Scientist: The target is a putative pterin-4-alpha-carbinolamine dehydratase from Pseudomonadota: MGVEDVAAHLALLPEWKAVDDARRIERRFQFPNFATALAFVDRVGVIAENEGHHPDIRFGWGYAEFSLQTHKIGGLHENDFILATKIDALAHSG

The starting antibody Fv, numbered sequentially along each chain, is: VH: EVQLLESGGGLVQPGGSLRLSCAASGFTISDYAMSWVRQAPGKGLEWVSAIASSGGSTYYADSVKGRFTISRDNSKNTLYLQMNSLRDEDTAVYYCAKKAYSGPFRSGGDWGQGTLVTVSS VL: DIQMTQSPSSLSASVGDRVTITCQASQDIYVFLNWYQQRPGKAPKLLIFEAKKLETGVPSRFSGSGSGTDFTFTISSLQPEDIATYYCQQDYMQPLTFGQGTKLEIK

Predicted complex (target, then binder):
Amino acid sequence: MGVEDVAAHLALLPEWKAVDDARRIERRFQFPNFATALAFVDRVGVIAENEGHHPDIRFGWGYAEFSLQTHKIGGLHENDFILATKIDALAHSG
Amino acid sequence: EVQLLESGGGLVQPGGSLRLSCAASGFTISDYAMSWVRQAPGKGLEWVSAIASSGGSTYYADSVKGRFTISRDNSKNTLYLQMNSLRDEDTAVYYCAKKAYSGPFRSGGDWGQGTLVTVSS
Amino acid sequence: DIQMTQSPSSLSASVGDRVTITCQASQDIYVFLNWYQQRPGKAPKLLIFEAKKLETGVPSRFSGSGSGTDFTFTISSLQPEDIATYYCQQDYMQPLTFGQGTKLEIK
């Protein structure tokens, strides 16, 4: 996916940022405690399995961080932005 | 333009087998989750099977487990459904579908026009 | 598996009427609900995703609402071309189950 296409997709995902020369997108979420962070990670896991596309996840007390890329192409694909959109929708719905 | 064209349907006796094909164009089939959905005459939609974009995970409705196998051939950009031990209740139009997207990036829910499978003695 | 229950199973309405269809999930699916339109003899077409977001090219008279387990689909002013069967489908967890469908007819 080219630089112009990445920029167009990120314009619709303002809380996600491109990293590693636009080869990945990342977002970090804040939570009151470990239990709520873990619960959110579990729910993201369900939608990732449904999509057949999976983030790298790092989480701990009060936070969860998701990193998306398509390893097969060494960069970003529409599936990365689709999953980012679903993660945002899940976070917004509470 | 995304297109999905199903073929391979027809009349078959109970206990028989058919292989359905879904030729895809306008996208790379291995980049997306794909599914088969059927509709018996005059009835609603019933999800049948899915394959994850990675190809490593396959899913089946309980009504078809052990009898149907979903697969794909990436070199031909084609999805398959191998249907064995067919029963009267398998009579339906079978649709191939590219999984619906969440979000504004792409039109979701691309479906073929279906292929009719009739299981009758 | 997540069961999806639509209501009503059929309804008749006049052109210009407001039409409402409901869908209930057997467990929390958050906002991951799609609405499909199937005109007679045609393949289903996605109208609404994520409970309330319109698919590209879908007229604004179509809308959706709800989250969790209870969802509503609305046509604000029924048009003759809206004769179809409407299906909800959960998009949260495999298998991606459908509601039974609601057949909409014009009086």

Colleague: The structures, and every verdict on whether binding strengthens, weakens or holds, come from computation rather than measurement.

Scientist: What does light Phe32Leu do?

Colleague: It is computed to be unfavorable. In CDR-L1, the phenylalanine lies against Ile47, Lys86, Ala89 and Leu90, bridging two target helices. Leucine keeps only Lys86. It is still hydrophobic but seems too small to cover the patch, and new contacts elsewhere do not compensate. The starting design remains the template.

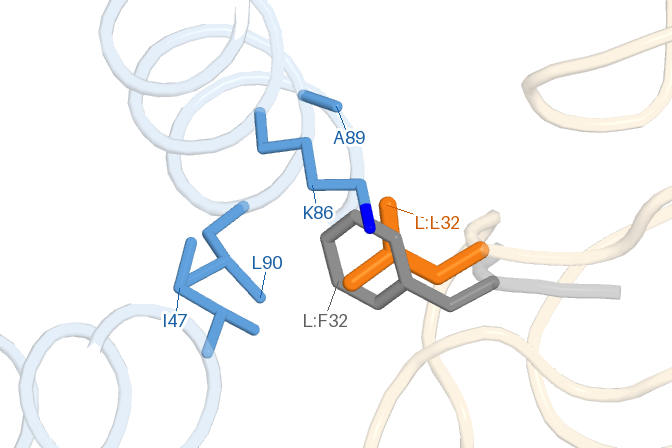
Light Phe32Leu beside target Ile47, Lys86, Ala89 and Leu90, with the old side chain gray, the new one orange and target residues blue. Throughout, dashed lines are the polar contacts of just the one model drawn; some don't hold up in repeat predictions, and the text doesn't count them.

Scientist: And heavy Tyr101Phe, in CDR-H3?

Colleague: That is computed to be neutral. Both rings rest on target Ile82, so the hydroxyl appears dispensable in this template, which keeps its tyrosine.

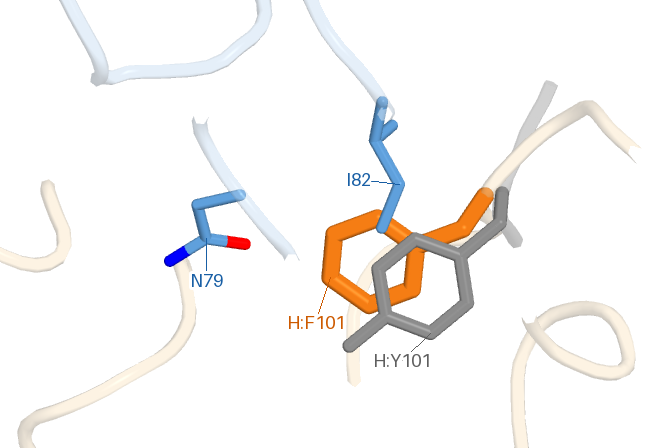
Heavy Tyr101Phe with target Asn79 and Ile82.

Scientist: How about light Phe32Tyr + Glu50Asp?

Colleague: The pair is computed to be strongly unfavorable. Light Phe32 had its contacts across the two helices, while light Glu50, in CDR-L2, only grazed target Thr85 and Ala89. The candidate has no reliable predicted placement on the target, so I cannot describe new contacts or divide the blame.

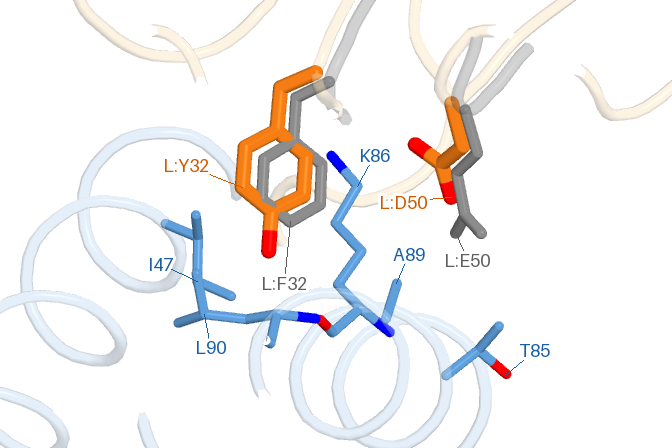
Light Phe32Tyr + Glu50Asp overlaid on the template's pose, with target Ile47, Thr85, Lys86, Ala89 and Leu90.

Scientist: What happens with heavy Tyr101Val?

Colleague: Predicted binding is essentially unchanged. Valine reaches target Ile82 as tyrosine does, suggesting that a modest nonpolar side chain is enough for this contact. The template stays as it is.

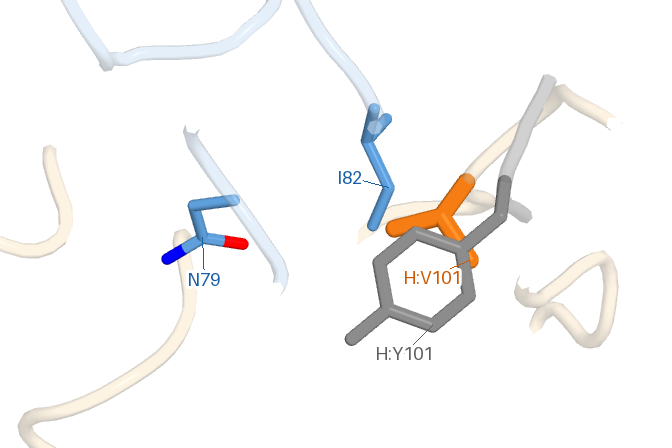
Heavy Tyr101Val with target Asn79 and Ile82.

Scientist: And light Phe32Arg?

Colleague: It is computed to be highly unfavorable, and no trustworthy pose emerges. The replacement trades a ring for a flexible, positively charged chain. That plausibly suits neither the nonpolar target residues Ile47, Ala89 and Leu90 nor the similarly charged Lys86.

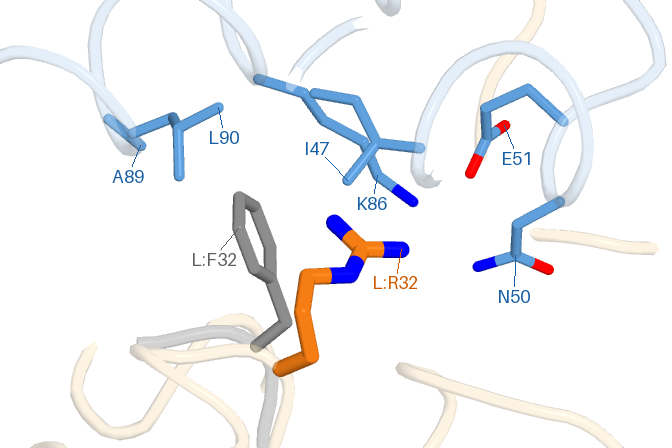
Light Phe32Arg superimposed on the template's pose, with target Ile47, Asn50, Glu51, Lys86, Ala89 and Leu90.

Scientist: What about heavy Ser102Gly, in CDR-H3?

Colleague: This is computed to be favorable. The serine only brushed target Thr85 and Lys86, and glycine makes no lasting contact, but neighboring heavy Tyr101 now packs against Lys86. Glycine allows more backbone conformations and may let the loop settle better, though that is an inference. This candidate becomes the template.

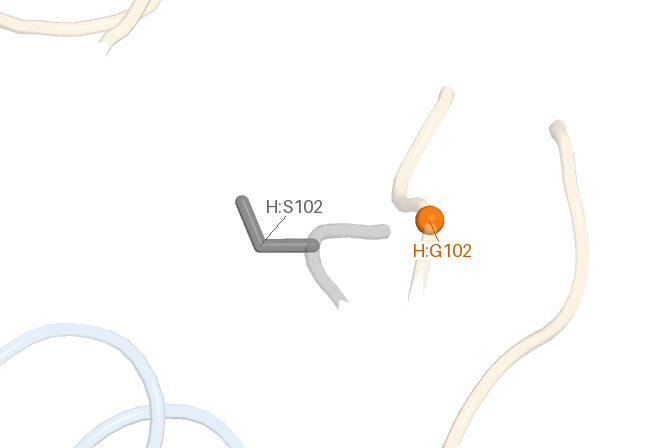
Heavy Ser102Gly with the previous binder overlaid on the new pose and no target residue near enough to draw.

Scientist: On that template, what does light Phe32Tyr do alone?

Colleague: The replacement is computed to be unfavorable. Tyrosine keeps target Ile47, Lys86 and Leu90 and hydrogen-bonds to the backbone of the latter two, but it loses Ala89. Elsewhere some polar contacts form, while heavy Ser53 loses its bond to target Asn79 and light Gln94 its bond to the Asn50 backbone. Perhaps accommodating the hydroxyl disturbs a close fit by more than its bonds repay.

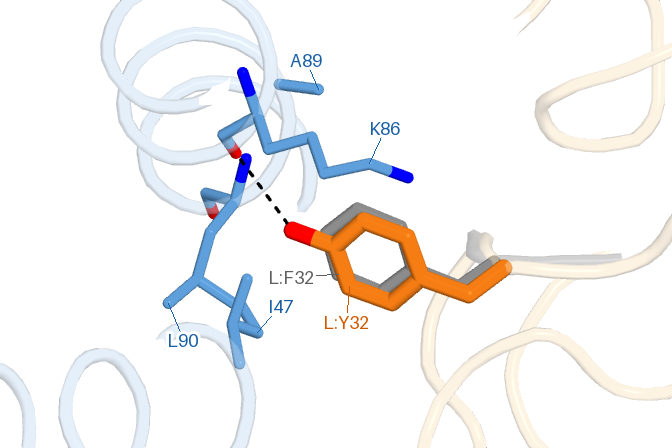
Light Phe32Tyr with target Ile47, Lys86, Ala89 and Leu90.

Scientist: And heavy Asp31Tyr, in CDR-H1?

Colleague: That one is computed to be neutral. Aspartate hydrogen-bonds to and packs against His77, in a target loop. Tyrosine gives up the bond but spreads over Thr70, Lys72 and His77. Heavy Tyr32 gains contacts with target His77 and Glu78, while heavy Ser53 lets go of Asn79. The exchanges seem to cancel, and aspartate stays.

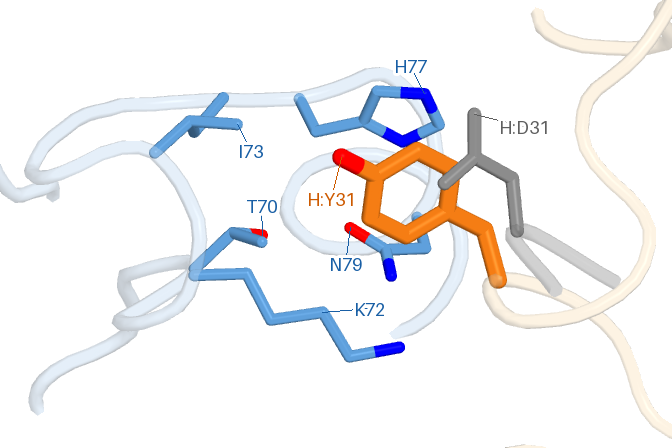
Heavy Asp31Tyr, with the template overlaid on the new pose, near target Thr70, Lys72, Ile73, His77 and Asn79.

Scientist: How does heavy Ser54Asp + light Phe32Leu fare?

Colleague: It is computed to be very unfavorable. Heavy position 54, in CDR-H2, hardly engages the target either way: serine skims Gly52, and aspartate skims Gly52 and His54. Light Leu32 holds only Leu90 of the old patch. The binder shifts, breaking hydrogen bonds from heavy Ser53 to target Asn79 and from light Asp91 to Asn50. Leucine was already costly in the starting design, but the aspartate's share is unknown.

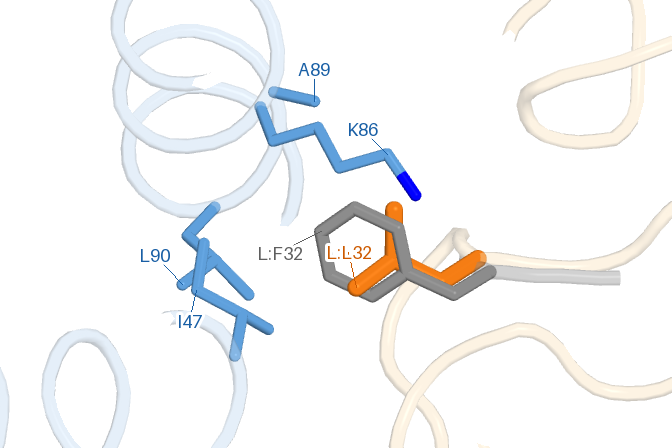
Light Phe32Leu with target Ile47, Lys86, Ala89 and Leu90.

Scientist: What about heavy Ala33Met + Gly56Asp?

Colleague: Together they are computed to be favorable. Neither original residue held a stable contact with the target. Now Met33, in CDR-H1, packs against target Glu51, and Asp56, in CDR-H2, forms a salt bridge with Lys72. Heavy Tyr32 also gains Ile82, and heavy Ser54 and Tyr59 gain hydrogen bonds, although heavy Tyr101 leaves Lys86 and heavy Phe105 leaves Leu13. Added reach and a complementary charge could both help, and I cannot separate them. Both pass into the new template.

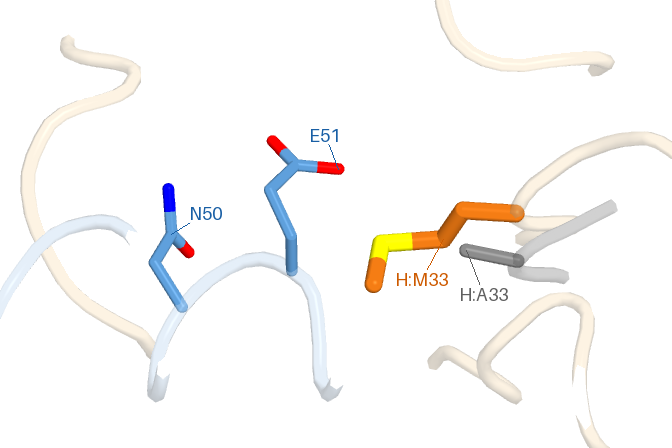
Heavy Ala33Met with target Asn50 and Glu51.

Scientist: From there, what does heavy Met33Ile + light Leu96Thr do?

Colleague: The combination is computed to be unfavorable. Isoleucine still meets target Glu51, and light position 96, in CDR-L3, has only a marginal contact with Asn50 before and after. Some packing appears in CDR-H3, but the heavy Asp56 salt bridge disappears, along with heavy Tyr32's contact with Ile82 and heavy Tyr59's bond to Gly52. A branched or more polar side chain may reposition nearby loops, but either replacement could be responsible.

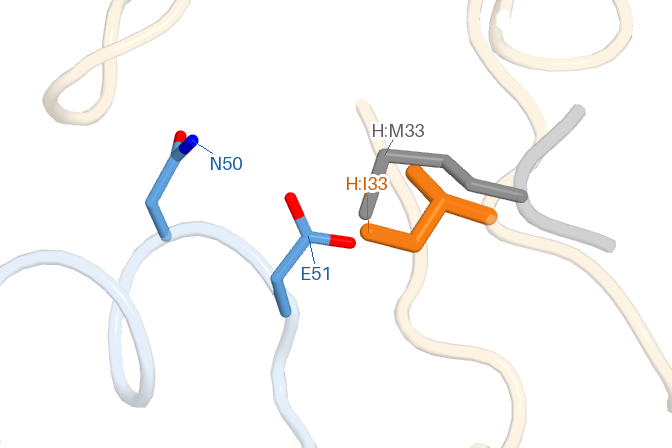
Heavy Met33Ile with target Asn50 and Glu51.

Scientist: And light Phe32Tyr on the current template?

Colleague: Here too it is computed to be unfavorable. Tyrosine keeps target Ile47, Lys86 and Leu90 and bonds to the Lys86 backbone, but again misses Ala89. Light Val31 also loses Ala89, and light Gln94 loses a hydrogen bond to Asn50. The repetition suggests that this patch prefers a ring without a polar tip.

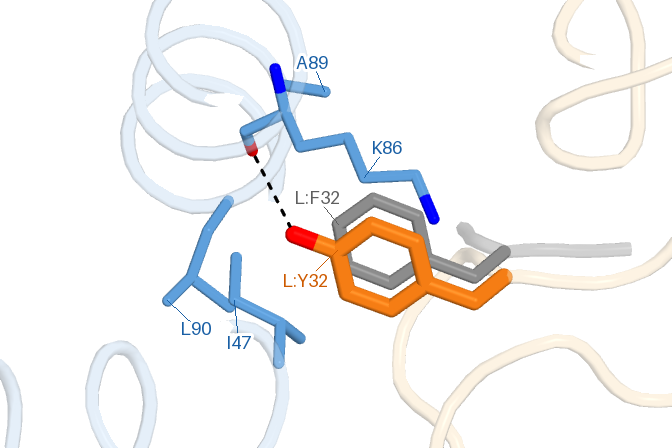
Light Phe32Tyr with target Ile47, Lys86, Ala89 and Leu90.

Scientist: What comes of heavy Asp31Thr + Ser53Thr?

Colleague: They are computed to be unfavorable as a pair. Thr31 still touches target His77 but lacks aspartate's hydrogen bond to it and its packing against Glu78. Thr53 preserves the bond to Asn79, while heavy Tyr32 loses Ile82. Tyrosine at heavy 31 also dropped the His77 bond, yet was neutral, perhaps because it covered more surface. Threonine offers no such compensation, though the extra methyl at heavy 53 might also matter.

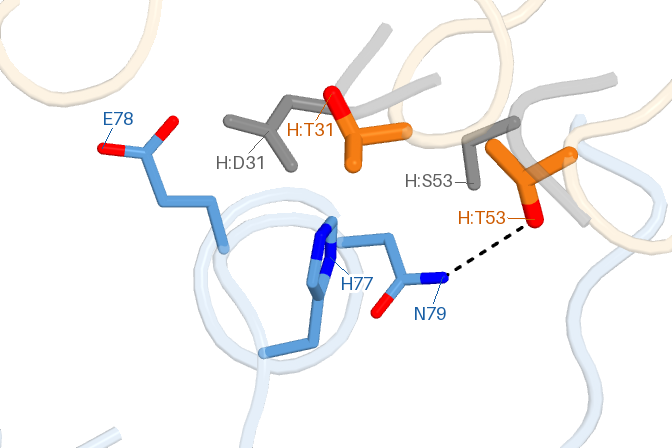
Heavy Asp31Thr + Ser53Thr with target His77, Glu78 and Asn79.

Scientist: How about heavy Tyr101Ala?

Colleague: It is computed to be unfavorable. In this template, tyrosine hydrogen-bonds to target Glu51 and packs against Glu51 and Ile82. Alanine loses all of that and only grazes Lys86, and heavy Tyr59 and light Asp91 lose hydrogen bonds too. Phenylalanine and valine both reached Ile82 in the starting design, so alanine is probably too short. The hydroxyl may also count for more now.

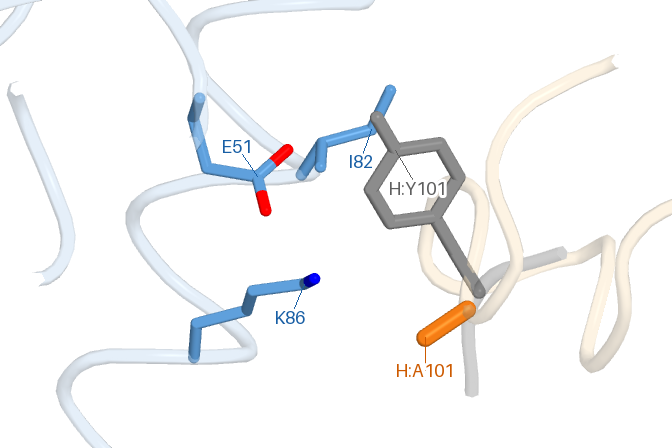
Heavy Tyr101Ala with target Glu51, Ile82 and Lys86.

Scientist: And heavy Lys99Leu + light Glu50Asp?

Colleague: That candidate is computed to be strongly unfavorable. Heavy Lys99, in CDR-H3, forms a salt bridge with target Glu51 despite sitting near the positive Lys86. Leucine removes that repulsion but makes no stable contact. Light Asp50 gains a salt bridge to Lys86, and several heavy-chain contacts rearrange. Losing Glu51's charge partner is a plausible cost, but light Glu50Asp appeared in another very unfavorable pair, and neither replacement is seen alone.

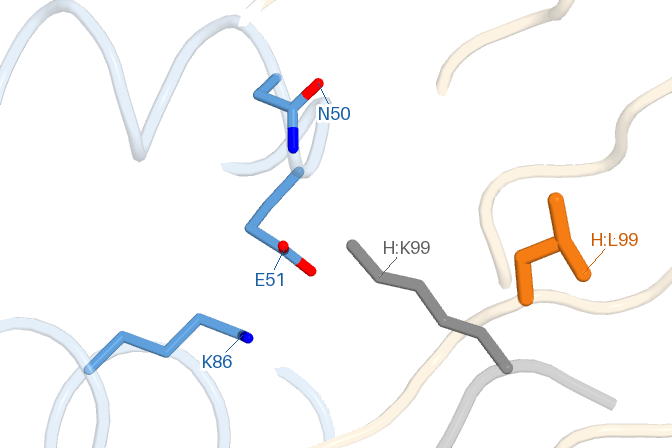
Heavy Lys99Leu with target Asn50, Glu51 and Lys86.

Scientist: What does light Phe32Arg do in this template?

Colleague: It is again computed to be highly unfavorable, with no dependable pose to inspect. The heavy-chain gains apparently cannot make up for putting a positive charge where the ring covered target Ile47, Lys86, Ala89 and Leu90.

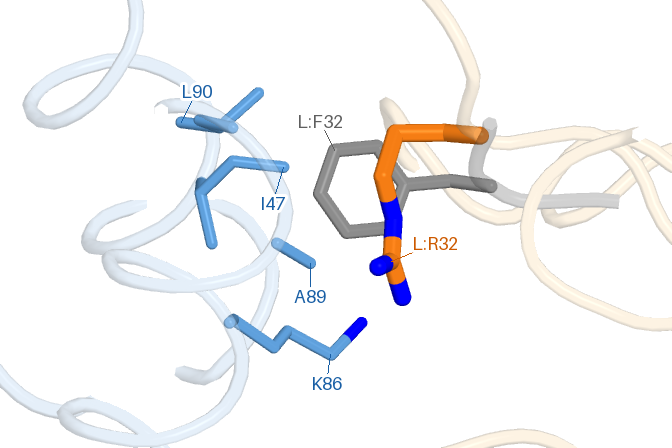
Light Phe32Arg overlaid on the template's pose, with target Ile47, Lys86, Ala89 and Leu90.

Scientist: And heavy Tyr59Gln + Gly103Tyr?

Colleague: These are computed to be unfavorable together. Heavy Tyr59, in CDR-H2, bonds to the backbone of target Glu49 and Gly52, whereas glutamine scarcely reaches Glu49. In CDR-H3, Gly103 only brushed Thr85, while Tyr103 packs against His9, Leu12, Phe81, Ile82 and Thr85. Heavy Arg106 gains a salt bridge to Glu78, but heavy Asp56 loses its own, and heavy Tyr101 loses its bond to Glu51. The new contacts seem not to repay those lost, although neither replacement can be judged separately.

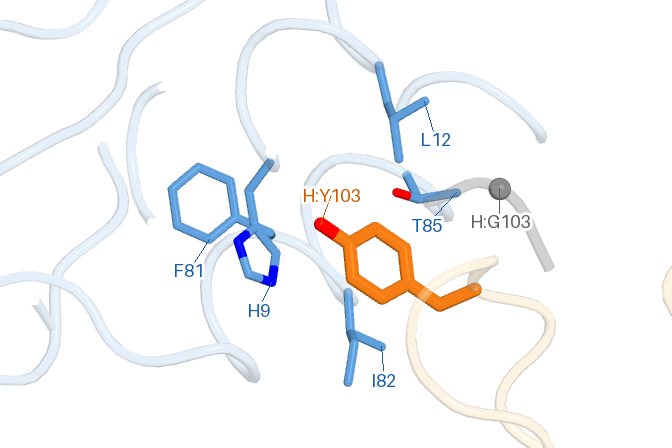
Heavy Gly103Tyr with target His9, Leu12, Phe81, Ile82 and Thr85.

Scientist: Which design comes out best overall?

Colleague: The template carrying heavy Ala33Met + Gly56Asp + Ser102Gly, with the light chain unchanged. It is computed to be far more favorable than the start, and its interface is predicted with confidence.

Its sequences are: VH: EVQLLESGGGLVQPGGSLRLSCAASGFTISDYMMSWVRQAPGKGLEWVSAIASSGDSTYYADSVKGRFTISRDNSKNTLYLQMNSLRDEDTAVYYCAKKAYGGPFRSGGDWGQGTLVTVSS VL: DIQMTQSPSSLSASVGDRVTITCQASQDIYVFLNWYQQRPGKAPKLLIFEAKKLETGVPSRFSGSGSGTDFTFTISSLQPEDIATYYCQQDYMQPLTFGQGTKLEIK

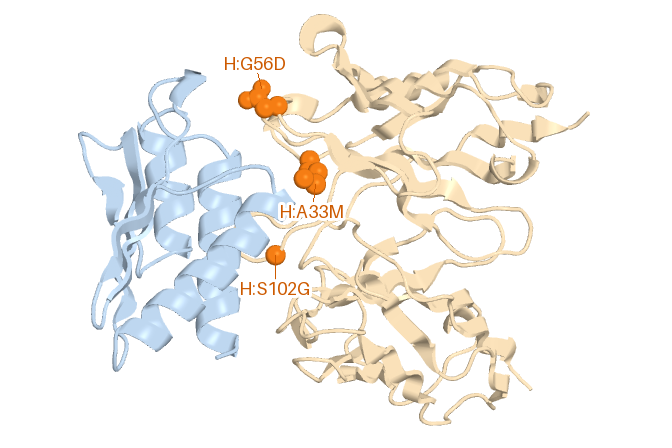
The whole final complex, with the target pale blue, the binder pale orange and the side chains that differ from the start as orange spheres.

Scientist: So what does this target want from a binder?

Colleague: Most clearly, the predictions favor phenylalanine at light 32, covering target Ile47, Lys86, Ala89 and Leu90. Around it, light Tyr30, Val31, Tyr92 and Met93 pack against the same helices, while light Asp91 and Gln94 hydrogen-bond to Asn50 and Asp91 pairs with Lys86. Heavy Pro104 and Phe105 cover the patch around target His9, Leu12 and Phe81. Those supporting roles rest on modelled contacts alone.

On the heavy chain, they favor a side chain at 101 large enough to reach target Ile82, and glycine at 102. Methionine at 33 against Glu51 and aspartate at 56 opposite Lys72 are favored as a pair. Heavy 31 accepts aspartate or tyrosine against His77. The best design also keeps heavy Lys99 for Glu51 and heavy Tyr59 for the nearby target backbone, though these were only replaced alongside other residues.

The predictions argue against leucine, tyrosine and especially arginine at light 32, and against alanine at heavy 101. They also warn against counting a new hydrogen bond or broader packing as a gain when established contacts are lost in exchange.